# Designing a minibinder against DNA polymerase sigma from Methanoregula

The target was DNA polymerase sigma from Methanoregula, possibly a single domain of it: MTSDRVLDLFYTEAVPVIRRVFFPEKVLVFGSRVKGTALENSDIDVIIIADFFRDIPFVNRAALVMKSVPFNRHVDYLCYTPDEFERTKDRSLILRDAAAYAVNVTG

The starting minibinder was: SKKEEEKAKEIFRLAKSFITSSYYYFDHLLSDEEPSEEEVKEVFKTIKEQRKDLIKSIKKILEQ

Co-folded model of the target and the binder:
Amino acid sequence: MTSDRVLDLFYTEAVPVIRRVFFPEKVLVFGSRVKGTALENSDIDVIIIADFFRDIPFVNRAALVMKSVPFNRHVDYLCYTPDEFERTKDRSLILRDAAAYAVNVTG
Amino acid sequence: SKKEEEKAKEIFRLAKSFITSSYYYFDHLLSDEEPSEEEVKEVFKTIKEQRKDLIKSIKKILEQ
Repeated sequence: MTSDRVLDLFYTEAVPVIRRVFFPEKVLVFGSRVKGTALENSDIDVIIIADFFRDIPFVNRAALVMKSVPFNRHVDYLCYTPDEFERTKDRSLILRDAAAYAVNVTG
Repeated sequence: SKKEEEKAKEIFRLAKSFITSSYYYFDHLLSDEEPSEEEVKEVFKTIKEQRKDLIKSIKKILEQ
């Protein structure tokens, strides 16, 4: 349980579906809700690392996750294969920033 | 008015979502030492499509 009600709902309602559908190696939450700077209407920022994405173009992955994982609020998904994540994590501004504080919620 | 304020809020939310998606796509391209021409074209095509969808949604909101 966290002090952010939206994150708690995501952990209980969305993460189990993500695990069942995409078999992810890792699911990380980052952004303002994790930093404690979120407003009531702030989005949730999520990184999914899964081999499932191997044959899916990068730009199509977030929409696929949103279609597959019902949730009552917009979630900004950033999706990589494990190999892509390892190649990208030290060069990406987003991933480098998130590495300092992101929360592993894979389960 | 309250009705106009609600429209503006929804438009801003849609615009922020479009900006976030675009930021993620460009971060992906810039994190690659040599992105392929095909990958660059795919990103720009996707952004163009999302822009068209955003404009359509804004017009619908303003029609209300």

All structures and binding outcomes here are predictions from modeled interfaces, not measurements.

## The first helix and the surface beneath it

The first candidate carried H28F in the binder's first helix. In simulations of the complex, it was predicted to bind more favorably than the starting design and became the template, the best design so far. H28 had packed only against the target's F58, whereas F28 also reached Y80 and E84. A nonpolar ring probably suited this partly aromatic patch. The pose shifted too, giving the binder's K9 and E10 hydrogen bonds to the target's N41, and K16 a salt bridge to the target's D45.

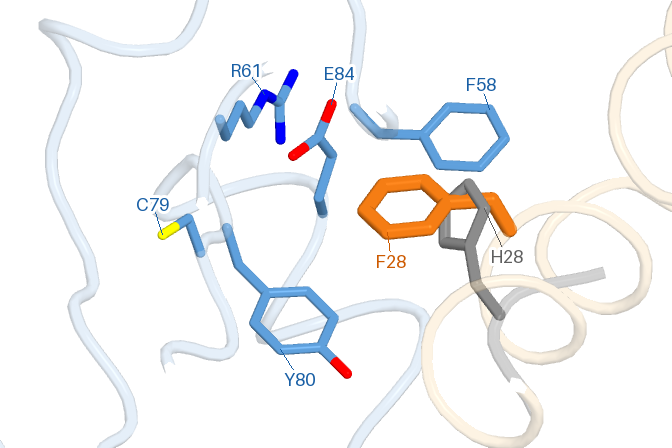
H28F beside the target's F58, Y80 and E84, with the old side chain gray, the new one orange and target residues blue. Each close-up shows one of several predicted models, with close polar atoms joined by dashes; the text goes by what most predictions agree on, which may be fewer bonds.

Next came K16R, and predicted affinity worsened sharply. The binder adopted a different pose, in which R16 traded the salt bridge with the target's D45 for bridges to D43 and D76, plus a hydrogen bond to H74. These attractive contacts did not explain the loss, so the altered pose may have been responsible.

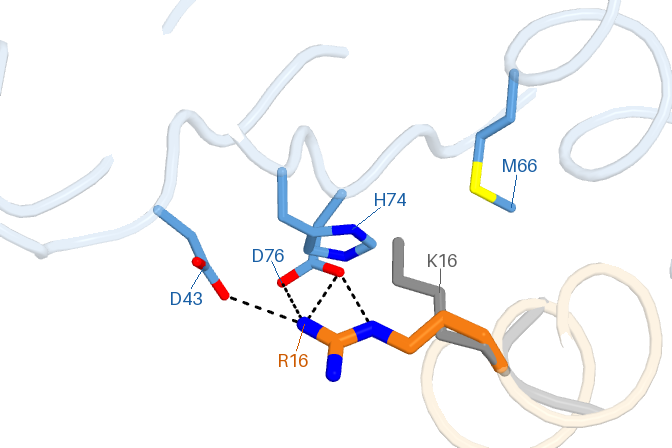
K16R near the target's D43, H74 and D76, with the old binder laid onto the new pose.

With T20P, recognition of the target was predicted to deteriorate severely. T20 had rested against the target's I94, but the proline candidate could not be placed reliably. Proline lacks the backbone NH needed for helical hydrogen bonding and probably disrupted the first helix.

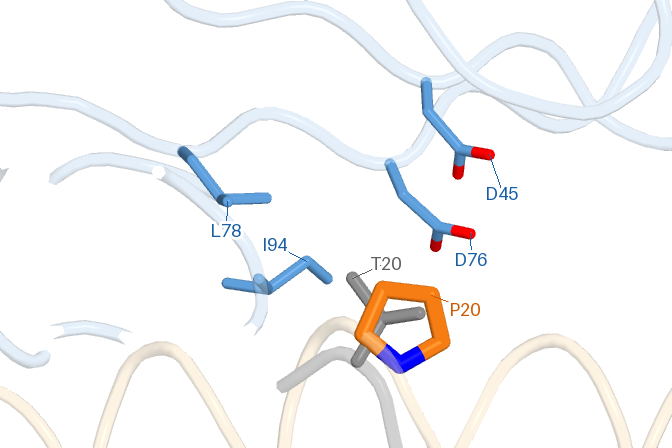
T20P with the target's D76, L78 and I94.

Next to the template, a candidate combining S17R, Y24Q and E33G was predicted to bind better, and it took over as template. S17 had hydrogen-bonded to the target's H74 and D76; R17 lay against H74 and paired its positive charge with D43. Y24 had contacted the target's F58 and L78 through Y80, while the smaller Q24 settled on L78 and I94. G33, in the binder's loop, only grazed the target. As the pose shifted, the binder's D27 gained contacts with the target's L93 and I94, and F28 reached the target's T88. No single substitution could be credited.

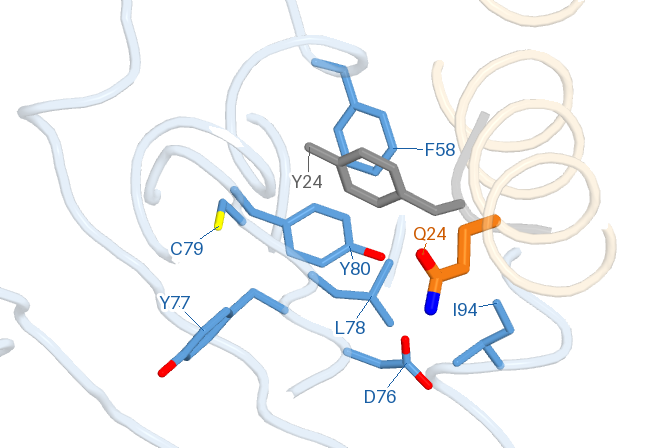
Y24Q among the target's F58, L78, Y80 and I94.

In simulations, the candidate with T20N and F28E was predicted to bind less favorably than the template. N20 gained a hydrogen bond to the target's D76, but E28 kept only F58 of the phenylalanine's four target partners and brought a negative charge close to E84. Lost packing and repulsion plausibly outweighed the new bond.

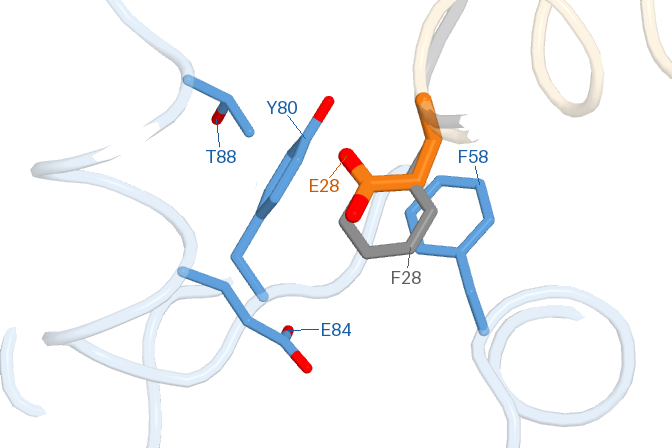
F28E with the target's F58, Y80, E84 and T88.

R13W, Y23I and Y25A were tried together, and computed affinity worsened. W13 engaged the target's H74, while the binder's R17 lost its contacts there and at D43. I23 and A25 scarcely reached the target residues their tyrosines had covered, I94 for the former and F58 and V59 for the latter. Shortening both side chains may have left these hydrophobic surfaces poorly buried.

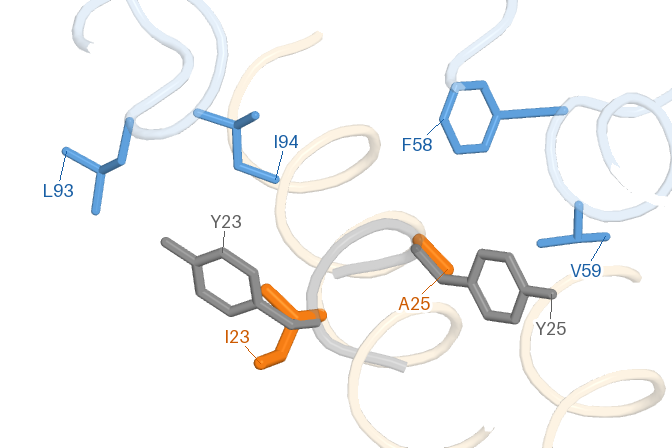
Y25A and Y23I facing the target's F58, V59, L93 and I94.

## The second helix and the connecting loop

Given Q24L, E42Q and V43I, recognition was expected to deteriorate. L24 packed on the target's L78 and I94, just as glutamine had. On the binder's second helix, Q42 kept the target's P57 and V59, and I43 made fuller contact with V59. These contacts offered no clear reason for the decline.

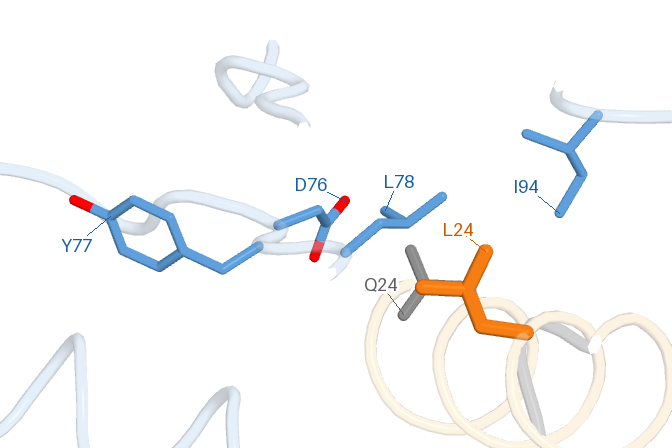
Q24L beside the target's L78 and I94.

A candidate with D32Q, E42Q and T46S was predicted to bind about as well as the template, which was retained. In the binder's loop, D32 had formed a salt bridge with the target's R87 while sitting near the like-charged E84. Neutral Q32 hydrogen-bonded to R87 instead, so losing an attraction and a repulsion may have evened out. S46 still packed on the target's V59, but Q42 barely reached it.

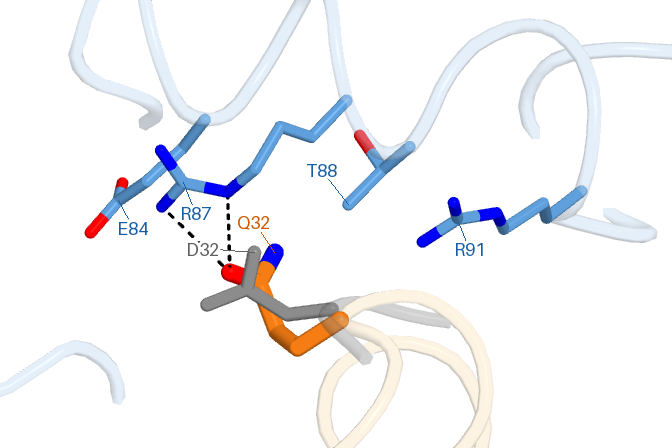
D32Q near the target's E84, R87 and T88.

## The middle of the first helix and its partners

The R17Y and Y25H candidate was computed to bind less favorably than the template. Y17 still lay against the target's H74 but had no charge to pair with D43. H25 kept the target's V59 and lost F58, and the binder's E42 came away from the target's P57 and V59. Any of these losses could have contributed.

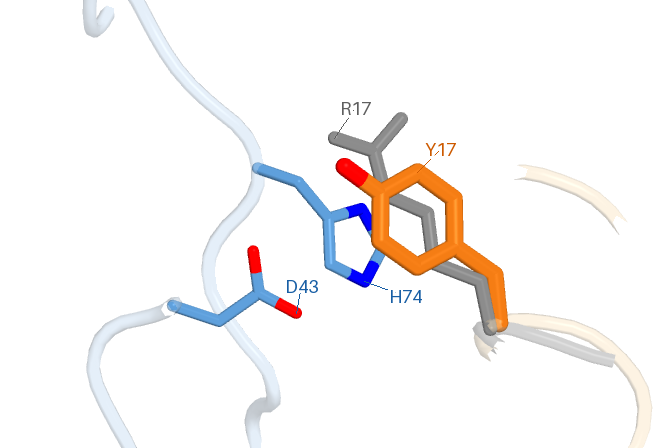
R17Y with the target's D43 and H74.

D27E followed, and predicted affinity fell. E27 preserved the hydrogen bonds to the target's S92 and the L93 backbone but no longer packed on I94. Nearby, the binder's F28 lost the target's T88, and S31 lost contacts with the target's R91 and S92. Since the charge was unchanged, the extra methylene probably spoiled a close fit.

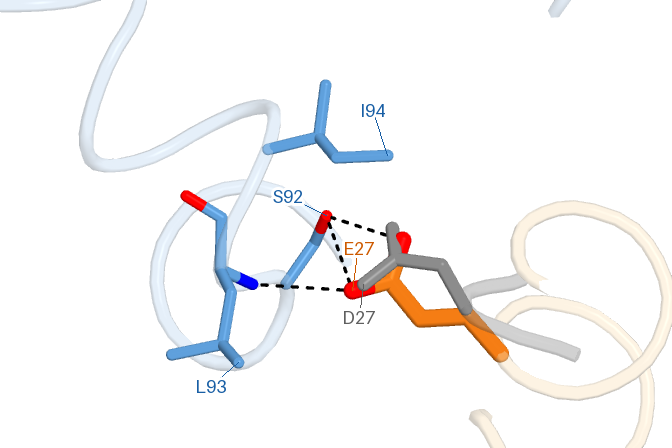
D27E beside the target's S92, L93 and I94.

With Y23F and Q24I, recognition was predicted to improve, and this candidate became the template. Y23 had packed on the target's I94 alone; F23 added L93. I24 kept glutamine's partners on the target, L78 and I94, and added F58. Both substitutions put more nonpolar side chains against hydrophobic residues, a likely source of the gain, though their shares could not be separated.

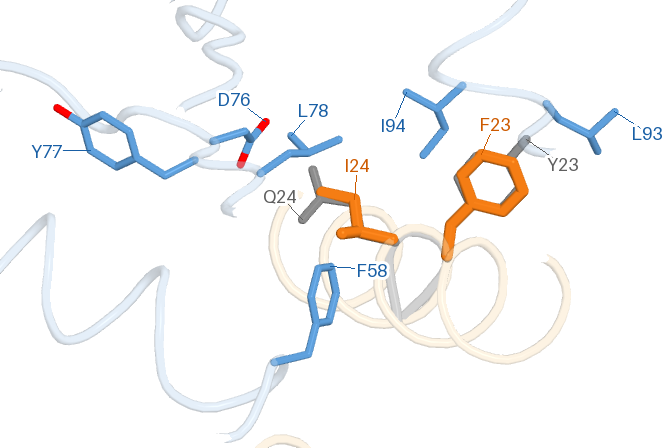
Q24I and Y23F among the target's F58, L78, L93 and I94.

Next to this template, the I24T and D27S candidate was predicted to bind far worse. T24 held the target's F58 and L78 but lost I94. S27 made no lasting contact, giving up aspartate's hydrogen bonds to the target's S92 and L93 and its packing on I94. The binder's F28 and S31 also lost contacts, suggesting that this whole stretch had loosened.

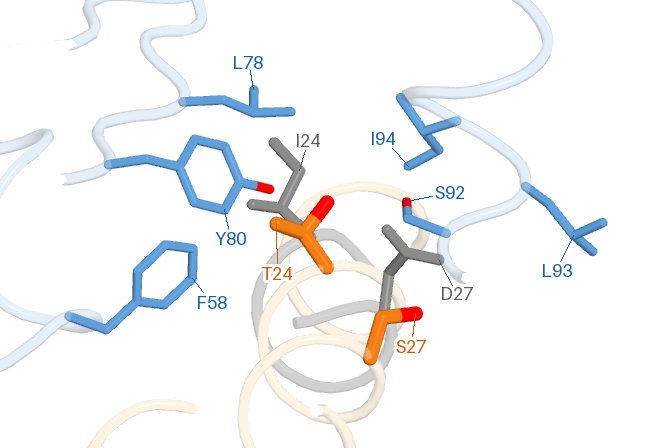
I24T and D27S with the target's F58, L78, S92, L93 and I94.

## The edges of the interface

In simulations, a candidate carrying Y25K and E49Q was predicted to bind about as favorably as the template and was not kept. K25 packed on the target's V59 but not F58, and binder position 49 had no stable contact before or after. Lysine's long aliphatic stem may have supplied enough packing without a ring.

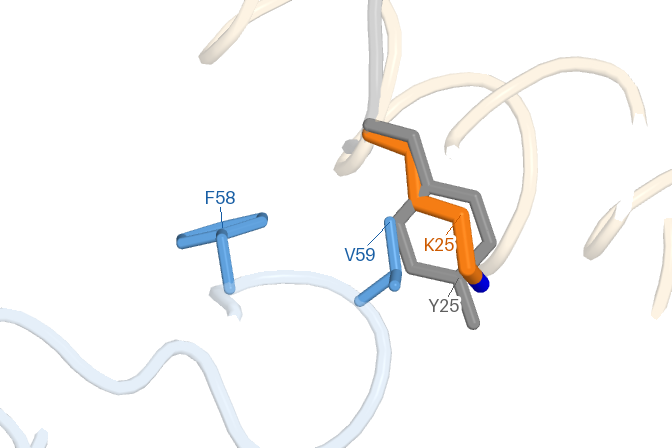
Y25K next to the target's F58 and V59.

R13Q and S31A came next. Computed affinity was essentially maintained, and the template stayed. Q13, like the arginine, only brushed the target's N41, while A31 fitted against the target's T88, R91 and S92 as serine had.

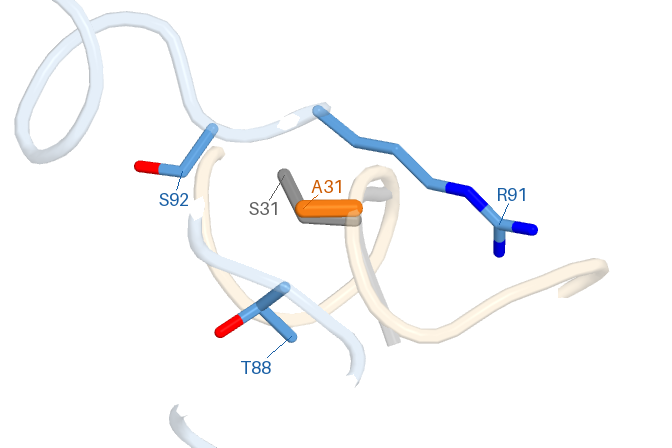
S31A, from the paired substitution, with the target's T88, R91 and S92.

With S31A alone, recognition was expected to continue much as before, again leaving the template in place. A31 kept the same three target neighbors, and its backbone hydrogen-bonded to the target's R91. The serine hydroxyl therefore seemed dispensable.

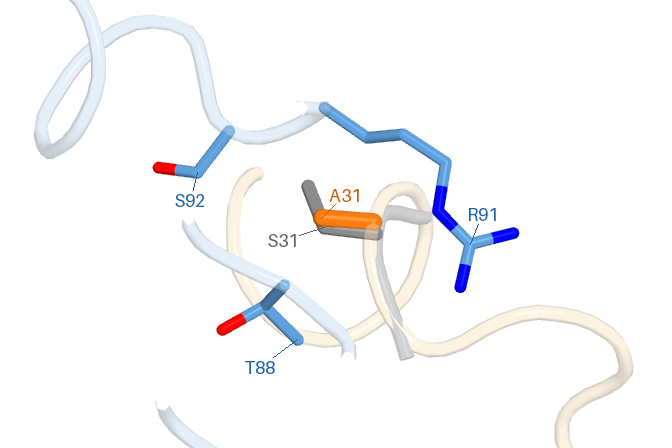
S31A alone against the target's T88, R91 and S92.

The candidate with R13Q, D32Q and V40A was predicted to bind about as well as the template and did not replace it. Q13 hydrogen-bonded to the backbone of the target's N41. Q32 again exchanged the salt bridge to the target's R87 for a hydrogen bond and relieved the repulsion from E84, this time losing T88. Binder position 40 stayed out of steady contact. The small gains and losses apparently balanced.

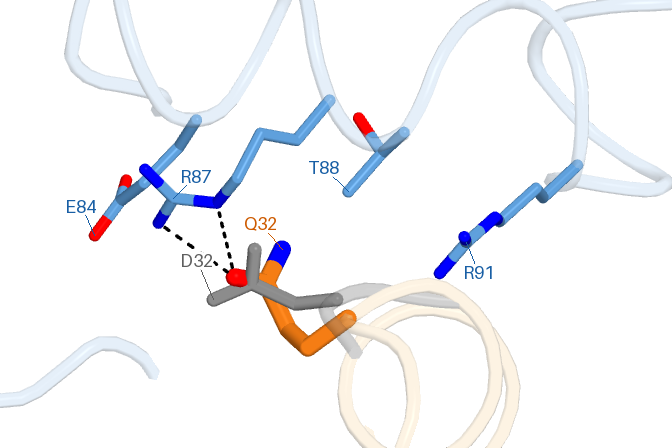
D32Q with the target's E84, R87 and T88.

## Around the target's F58

The Y25F candidate was computed to bind about as favorably as the template, so tyrosine stayed. F25 covered the target's F58 and V59 just as Y25 had, suggesting that the hydroxyl contributed little.

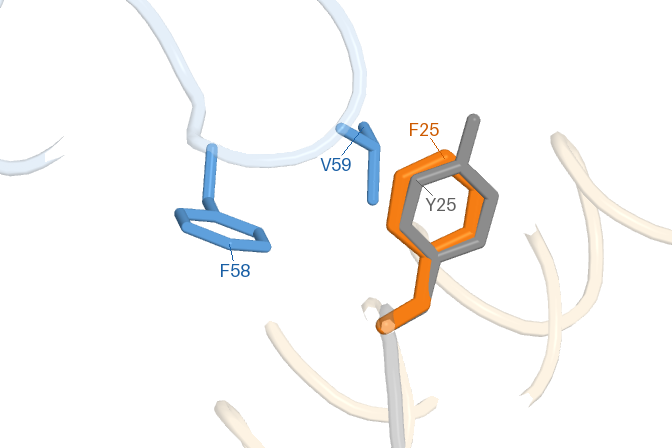
Y25F against the target's F58 and V59.

Y25W was then paired with F28L, and predicted affinity dropped steeply. No reliable pose emerged. Both original rings had packed on the target's F58, with F28 also touching Y80, E84 and T88. Tryptophan may have been too bulky or leucine too small, but the pair did not reveal which.

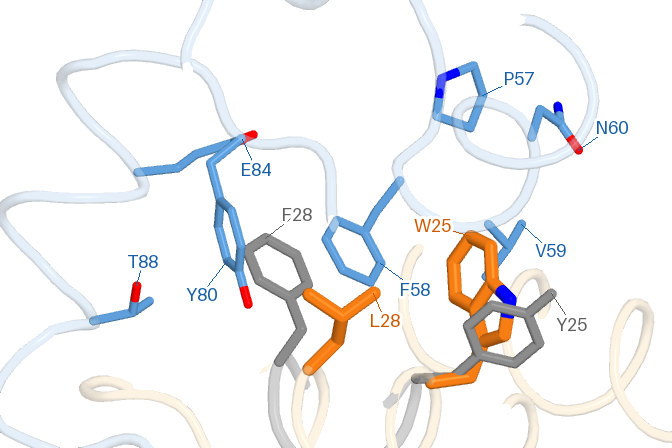
F28L and Y25W near the target's F58, V59, Y80 and E84, with the candidate laid onto the earlier design's pose.

With I24L, F28Y and G33S, recognition was predicted to deteriorate greatly. L24 kept the target's L78 and I94 but lost F58. Y28 gained a hydrogen bond to the target's E84, yet both it and the binder's D32 lost the target's T88. S33, like glycine, only skimmed the target's R91. Changed branching at 24 or the added hydroxyl at 28 may have disturbed the fit, although neither was isolated.

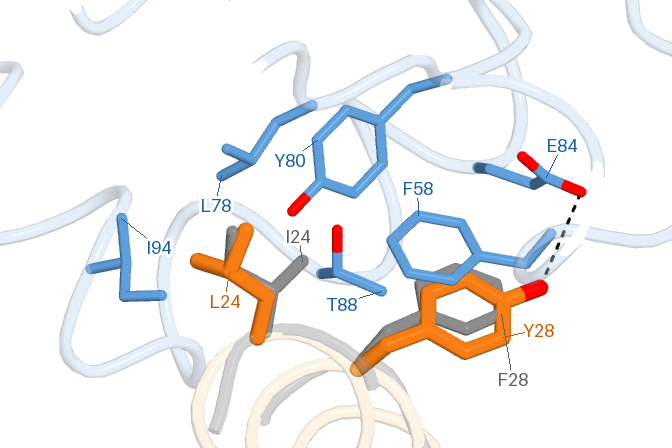
F28Y and I24L among the target's F58, L78, Y80, E84, T88 and I94.

## What this target wants from a binder

The best design overall was the template established by Y23F and Q24I. It differed from the start by S17R, Y23F, Y24I, H28F and E33G, had a confidently modeled interface, and was predicted to bind far better.

Its sequence was: SKKEEEKAKEIFRLAKRFITSSFIYFDFLLSDGEPSEEEVKEVFKTIKEQRKDLIKSIKKILEQ

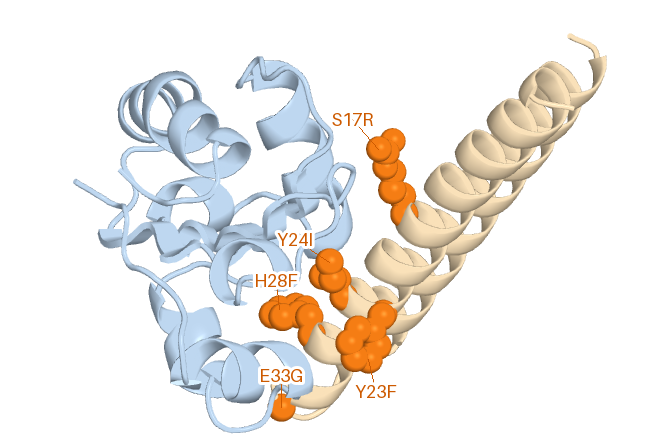
The whole final complex, with the target pale blue, the binder pale orange and side chains that differ from the start as orange spheres.

The predictions favored a hydrophobic center on the binder's first helix: phenylalanine at 28 against the target's F58, Y80, E84 and T88, isoleucine at 24 across F58, L78 and I94, and phenylalanine at 23 on L93 and I94. Of these, only F28 was supported by a single substitution. Alongside them, the models preferred a short aspartate at binder position 27 to hydrogen-bond with the target's S92 and L93 backbone, and arginine at 17 to pair with the target's D43.

The edges were more forgiving. Binder position 25 accepted tyrosine, phenylalanine or lysine over the target's V59, which the second helix's E42 and T46 also covered. Position 31 took serine or alanine, and 32 took aspartate or glutamine facing the target's R87.

The predictions disfavored proline at binder position 20, arginine at 16 and glutamate at 27. They also argued, through combined substitutions only, against serine at 27, leucine or threonine at 24, alanine, histidine or tryptophan at 25, and replacing F28 with leucine, tyrosine or an acid next to the target's E84.